Editing a nanobody against a bacterial four-helix bundle protein

Our target is a four-helix bundle protein from bacteria, possibly one domain of a longer chain. Here is its sequence: MGKQYTDLDVWKNSRSLANKIYEITKGFPKEEIFGLTSQMRRAGVSIPSNIAEGCGRQYSKDAIQFFFVARGSLYELETQLYIASDQGYISIDEITKCLEEVTKCKQLINGFIIYYKSLKARTTNND

The site brings together the target's N-terminus, a helix end and loop in the middle of the chain, and the C-terminal helix. We start from this nanobody: DVQLVESGGGSVQAGGSLRLSCAASGRTDSLDEVAWFRQAPGKEREFVVAILLFADFTSYADSVKGRFTISVDNAKDTVYLQMNSLKPEDTAVYYCAASDKLLMSVNEDAYWGLGTQVTVSS

Here is the predicted structure of the unmutated complex.
């Protein structure tokens, strides 16, 4: 039994999304280096980072807070993708593909939060 | 497929200690969670403790907190339950359960052992 948090689909998919954000932001205008480019990369990296940090927490309520931050960063990134498309920085084809990955990450993060909430509920039901 | 075999049950006086083992075989690297449940005669099976294999998280039932400790030996694919300060109320068949599916109750869609009897006398 050697499962690591790096084996989880929620972590793998959010890591892949972060890498995709780095790829598409390379083509953004240079004036966005400290604007949308920086903000999107930070939000993208925050998602897998907070998932990993939650896995290092001893109590379910502490872990869940990190997963909430990961989900919040995912919504932030989604908004930034729409803004980037509105500015013409990414094509319709590019945002469509990114939003598919965002949708997958939403499903995985929400499922992960539900799972951790169920673990917390078990201790109450046995008393 | 995963198979689980419990051992280490027995009889002990109140205040005593026992260590249960759950040896896993098969696709053990796919497991997300291992848990112990127990069932006393005439009662429903109840949760004792769970450990998440991908995280630093354990969750104990309030009735056993501070007395029971779960641990994992990854080299041997074995999960242990150290039970200290045992009480007559701890008398039950103890079951090891494991799951390879997040979002599932271990009680509904898990691999189960056959159980090991623990008897705590006054």
């Amino acid at each position: 039994m050697g499962k690591q948090y790096t084996d989880l689909d929620v972590w793998k998919n959010s890591r892949s999304l972060a890498n995709k954000i780095y790829e598409i932001t390379k083509g953004f205008p240079k004036e966005e280096i400290f604007g949308l480019t920086s903000q999107m990369r930070r939000a993208g990296v925050s998602i897998p980072s907070n998932i990993a940090e939650g896995c290092g927490r001893q109590y379910s309520k502490d872990a869940i807070q990190f997963f909430f931050v990961a989900r919040g960063s995912l919504y932030e990134l989604e908004t930034q993708l729409y803004i980037a498309s509105d500015q013409g920085y990414i094509s319709i084809d590019e945002i469509t593909k990114c939003l598919e990955e965002v949708t997958k990450c939403k499903q995985l993060i929400n499922g992960f939060i539900i799972y951790y909430k169920s673990l917390k509920a078990r201790t109450t039901n046995n008393d | 497929d995963v198979q689980l075999v419990e051992s280490g049950g027995g009889s002990v006086q109140a205040g005593g200690s026992l260590r249960l083992s759950c040896a896993a075989s098969g696709r053990t690297d796919s497991l997300d969670e291992v848990a112990w449940f127990r069932q006393a005669p005439g009662k429903e099976r109840e949760f004792v403790v769970a450990i998440l294999l991908f995280a630093d998280f354990t969750s104990y039932a309030d009735s056993v907190k501070g007395r029971f400790t779960i641990s994992v030996d990854n080299a041997k694919d074995t999960v242990y339950l150290q039970m200290n300060s045992l009480k007559p109320e701890d008398t039950a068949v103890y079951y090891c359960a494991a799951s390879d599916k997040l979002l599932m109750s271990v009680n509904e869609d898990a691999y189960w052992g056959l159980g090991t009897q623990v008897t705590v006398s006054s």

The structures and all effects on binding are a prediction model's guesses, presumably reasonable ones, and none is a measurement. Numbering runs sequentially along each chain and follows no antibody scheme.

At the outset, the nanobody's CDR1 loop meets the target's M1 and K3, CDR2 reaches all three parts of the site, and CDR3 rests against the target's F112 and Y115. Each design makes one edit to the best nanobody so far, the incumbent, and is compared with it.

We begin with V34T in CDR1, which is predicted to weaken binding. Valine and threonine both just graze the target's M1, so the contacts don't explain the loss.

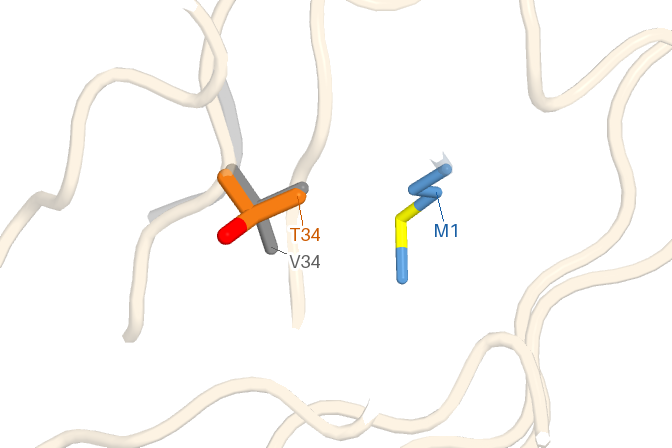
V34T near the target's M1, with the old side chain in gray, the new one in orange and target residues in blue. These views use one predicted model apiece and draw its polar contacts as dashes; some don't hold up in repeat predictions, and the text doesn't count them.

A110G, in CDR3, ranks about level with the incumbent. Neither residue makes lasting contact with the target, so the missing methyl group presumably matters little. We keep alanine.

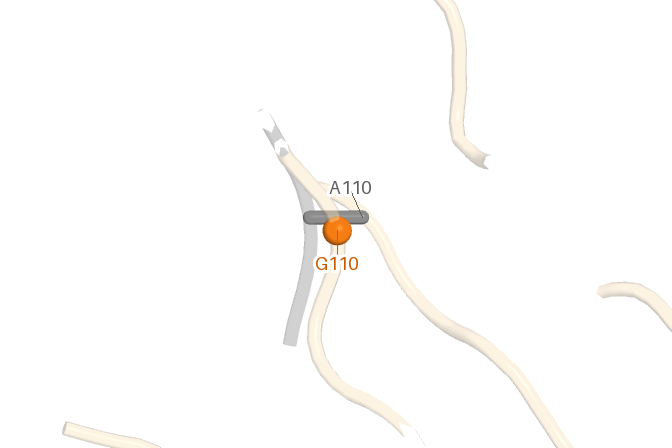
A110G, with no target residue close enough to draw.

In CDR2, F54L is predicted to bind far more weakly. The phenylalanine sits among the target's K3, Q4, L8, C55 and F112, and its backbone hydrogen-bonds to that of Y5. With leucine, the nanobody cannot be placed with confidence. A smaller, branched side chain probably cannot replace a ring that bridges three parts of the target.

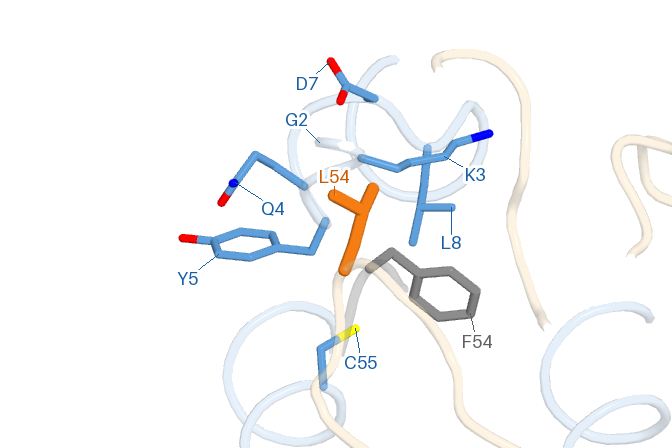
F54L laid onto the incumbent's pose, with target residues including K3, Q4, Y5, L8 and C55.

Further along CDR2, F57P ranks lower. This phenylalanine lies against the target's Q58, Y59, S60 and L119, and the proline design has no reliable pose. Proline restricts the backbone and removes its amide hydrogen, which may distort the loop.

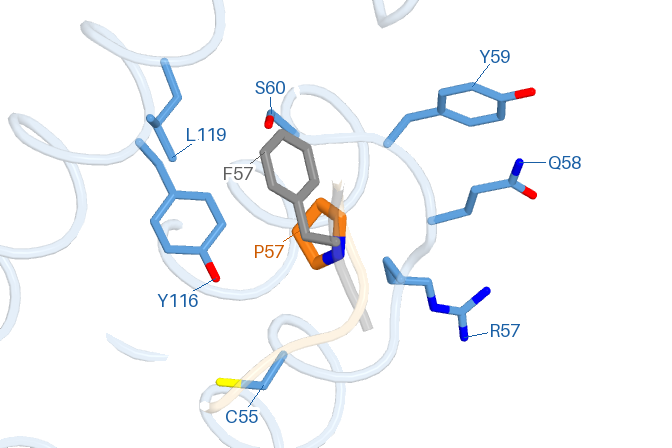
F57P with target residues including Q58, Y59, S60 and L119.

At the same position, F57H is predicted to strengthen binding. Histidine gives up the target's Y59 and L119, but hydrogen-bonds to the backbone of Q58 and touches S60 and D127. A polar ring seems to suit this polar stretch of the target. The H57 design becomes the incumbent.

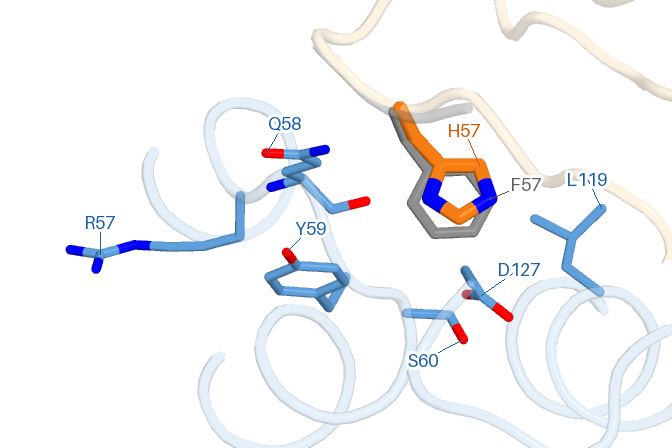
F57H with the target's R57, Q58, Y59, S60, L119 and D127.

Over in CDR3, L102N is computed to be strongly unfavorable. Leucine leans on the target's F112 and Y115, whereas asparagine holds no stable contact. The pose shifts, and the binder's F54 loses the target's C55. A small polar amide is probably a poor partner for that aromatic patch.

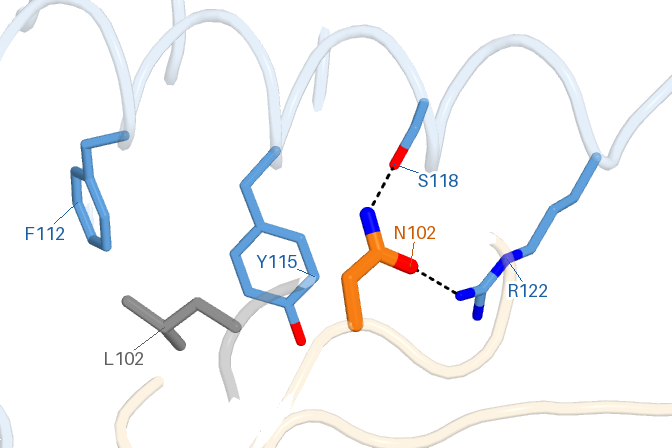
L102N with the target's F112, Y115, S118 and R122.

H57S, back in CDR2, leaves predicted binding about the same. Serine keeps the hydrogen bond to the target's Q58 backbone while losing S60 and D127, which suggests that the bond matters more than the ring. Histidine stays.

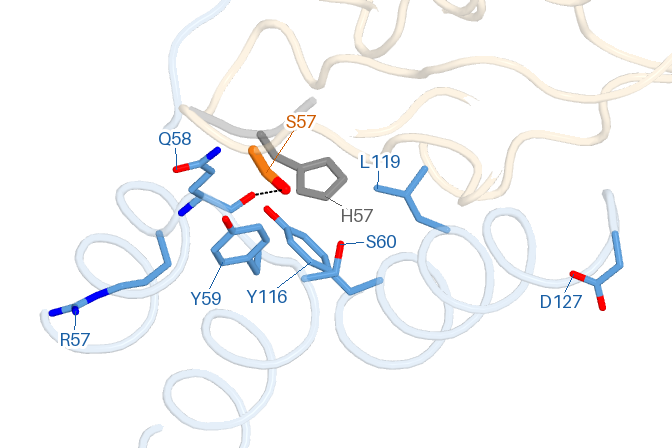
H57S with target residues including Q58, S60 and D127.

Also in CDR2, L53W ranks far lower. Leucine touches the target's M1. Tryptophan reaches G2 as well, and CDR1 gains backbone hydrogen bonds to the target's G2 and K3. But the binder's F54 and H57 lose their bonds to the target's Y5 and Q58, and framework N74 stops packing against M1. The bulky indole appears to buy contact at the N-terminus at the expense of CDR2's fit.

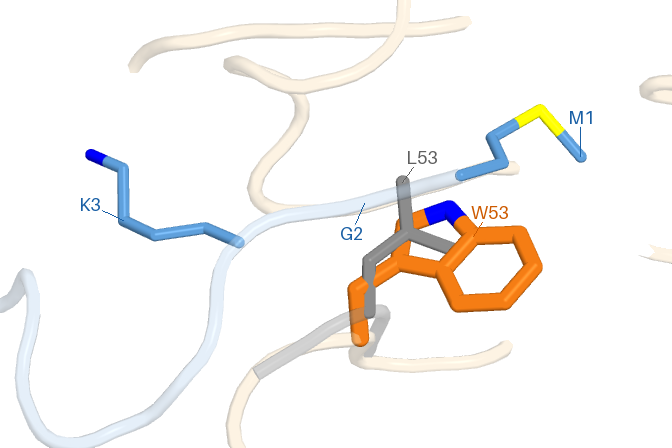
L53W with the target's M1, G2 and K3.

D56M, in the same loop, is computed to be roughly neutral. Aspartate has a backbone hydrogen bond with the target's C55 and touches G56, while methionine has no persistent contact. The binder's F54 also loses its bond to Y5. Meanwhile the binder's H57 trades its bond to the target's Q58 for bonds to Y116 and the R57 backbone, and touches C55, which may compensate. Aspartate remains.

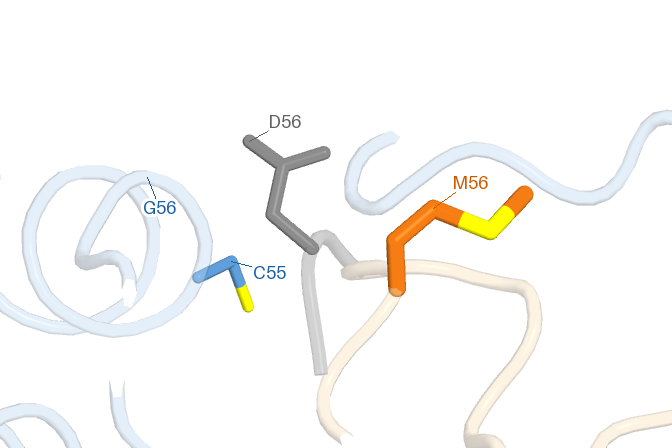
D56M with the target's C55 and G56.

In CDR1, D29E makes little difference to the ranking. Aspartate hydrogen-bonds to the target's G2 backbone, and the longer glutamate only brushes K3. That bond seems dispensable, and the incumbent stands.

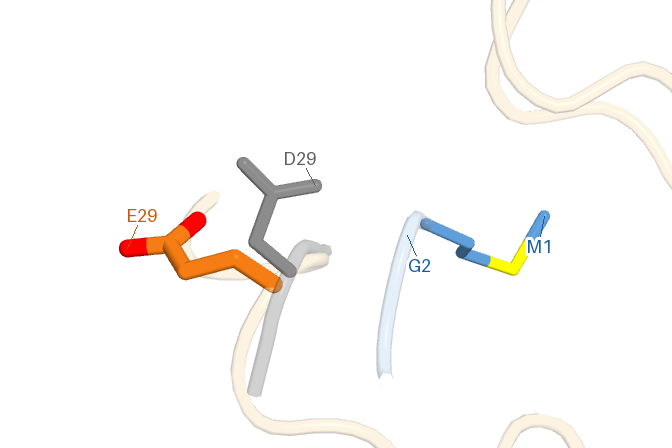
D29E with the target's M1 and G2.

Returning to CDR2, L53D is predicted to weaken binding greatly. Where leucine rested on the target's M1, aspartate yields no trustworthy pose. A charge beside that greasy methionine is probably costly. Together with the tryptophan result, this suggests a need for a medium-sized hydrophobic residue.

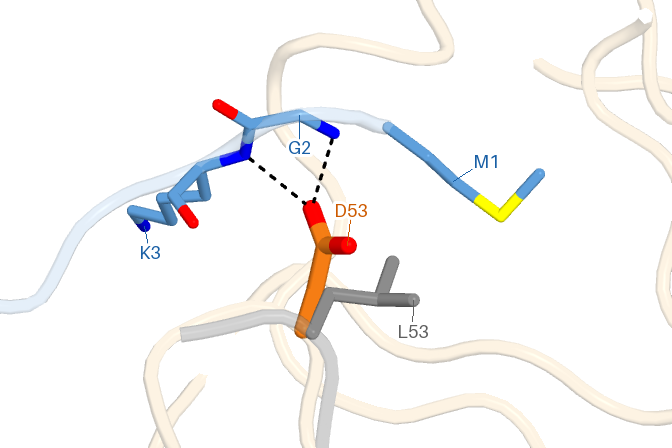
L53D with the target's M1, G2 and K3.

The CDR3 edit L102H is predicted to bind more weakly. Histidine keeps leucine's contact with the target's Y115 but loses F112. Partial coverage of the patch may be why it costs less than asparagine.

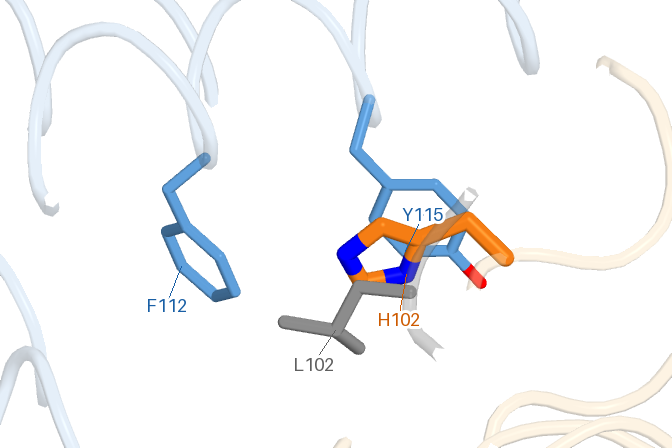
L102H with the target's F112 and Y115.

F54M, in CDR2, ranks far below the incumbent. By now the phenylalanine touches the target's Y115 and Y116 along with its earlier partners, and with methionine the placement of the nanobody becomes uncertain. Leucine and methionine are both hydrophobic, so the ring's size and flat shape are likely what count.

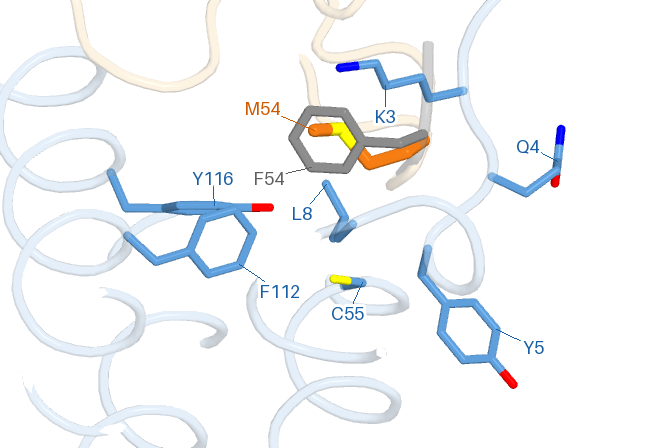
F54M with the target's K3, Q4, Y5, L8, C55, F112 and Y116.

Nearby, H57I is computed to be very unfavorable. Isoleucine touches the target's Q58 without histidine's hydrogen bond. The binder's F54 loses its bond to the target's Y5, and its D56 lets go of the target's C55 and G56. Hydrophobicity alone seems an incomplete explanation, since phenylalanine allowed those contacts. Branching close to the backbone may disturb the loop.

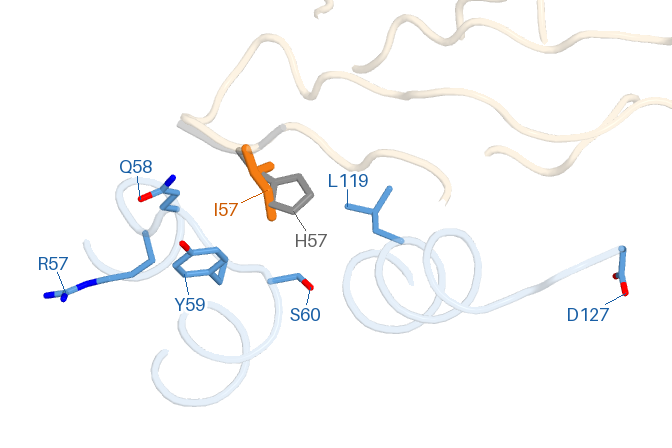
H57I with target residues including Q58, Y59, S60 and D127.

In CDR1, L31S is predicted to bind much more weakly. Leucine lies against the target's M1, while serine only skims K3. The binder's V34 picks up contact with M1, but its D77 loses M1, and its D32 and F54 stop packing against K3. The leucine probably helps seat the target's N-terminus.

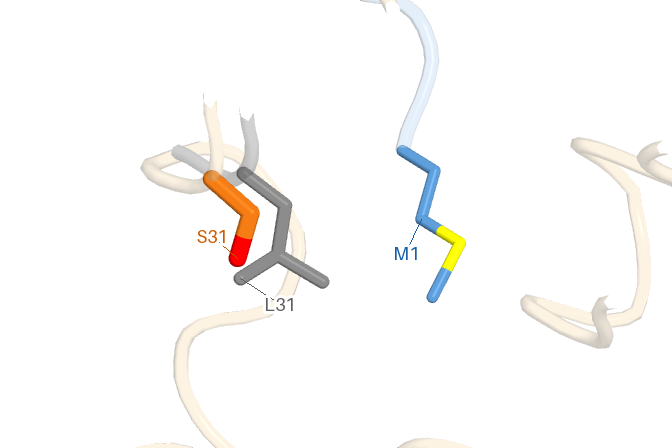
L31S with the target's M1.

A55L, in CDR2, ranks far lower. Alanine fits against the target's C55, and the leucine design finds no convincing pose. There is probably too little room for the larger side chain.

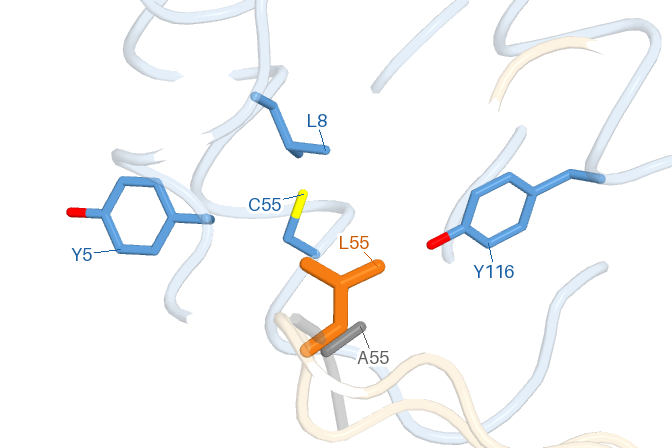
A55L with the target's Y5, L8, C55 and Y116.

D32W, in CDR1, is predicted to strengthen binding greatly. Aspartate touches the target's K3 and forms a salt bridge with it. Tryptophan gives up the charge pair and spreads across K3, D7 and L8. The binder's T28 gains contact with the target's M1, and its T28 and L31 form backbone hydrogen bonds with G2 and K3. In exchange, the binder's L31 and N74 stop packing against M1, and its F54 against K3. The broad indole probably buries more surface and helps align the two backbones. Those same CDR1 bonds appeared with L53W, but here CDR2 keeps its own. We carry this edit forward.

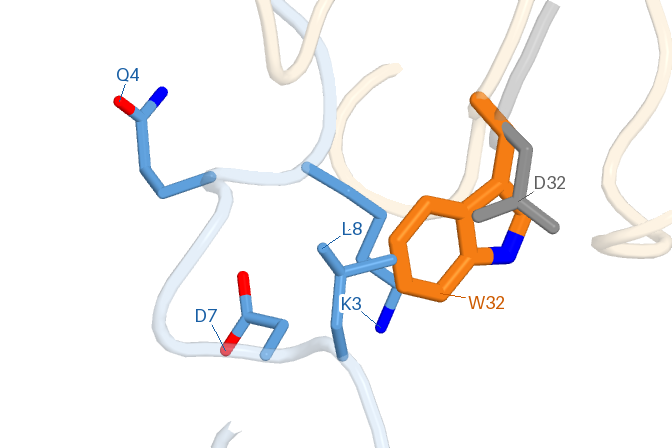
D32W with the target's K3, Q4, D7 and L8.

The best design overall therefore combines F57H and D32W. It ranks far higher than the start, and its interface is predicted with confidence. Here is its sequence: DVQLVESGGGSVQAGGSLRLSCAASGRTDSLWEVAWFRQAPGKEREFVVAILLFADHTSYADSVKGRFTISVDNAKDTVYLQMNSLKPEDTAVYYCAASDKLLMSVNEDAYWGLGTQVTVSS

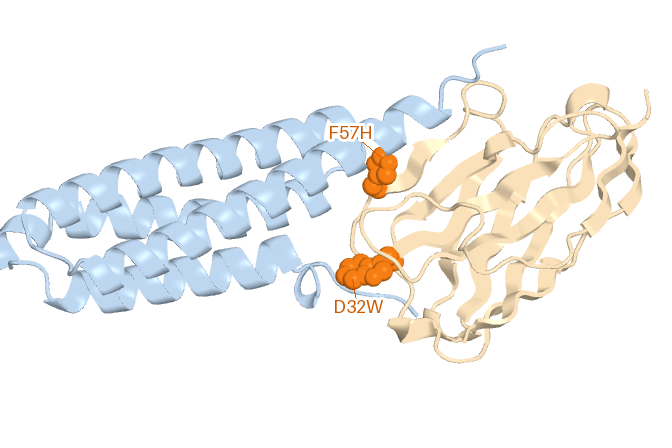
The final complex, with the target in pale blue, the binder in pale orange, and the side chains from D32W and F57H as orange spheres.

So what does this target want from a binder? The predictions favor an interface built around CDR2, with phenylalanine at 54 bridging the three parts of the site, a medium-sized hydrophobic residue at 53 and a small one at 55. At 57 they favor a side chain that can hydrogen-bond to the target's Q58 backbone, such as histidine or serine. In CDR1 they favor tryptophan at 32, lying over the target's K3, D7 and L8.

Leucine is preferred to the polar residues tried at binder positions 31 and 102, though those comparisons precede W32. In the final model, L31 contacts the target through its backbone, L102 touches the target's L8, and its neighbor L103 covers Y115. The binder's E33, F47 and L52 also meet the C-terminal helix, but their contribution is untested.

Positions 29, 56 and 110 each tolerate the one edit tried. The predictions argue against replacing the ring at 54, adding bulk at 53 or 55, putting a negative charge at 53, or using proline or isoleucine at 57 or threonine at 34. They also suggest that we judge a new contact by what it costs the rest of the interface.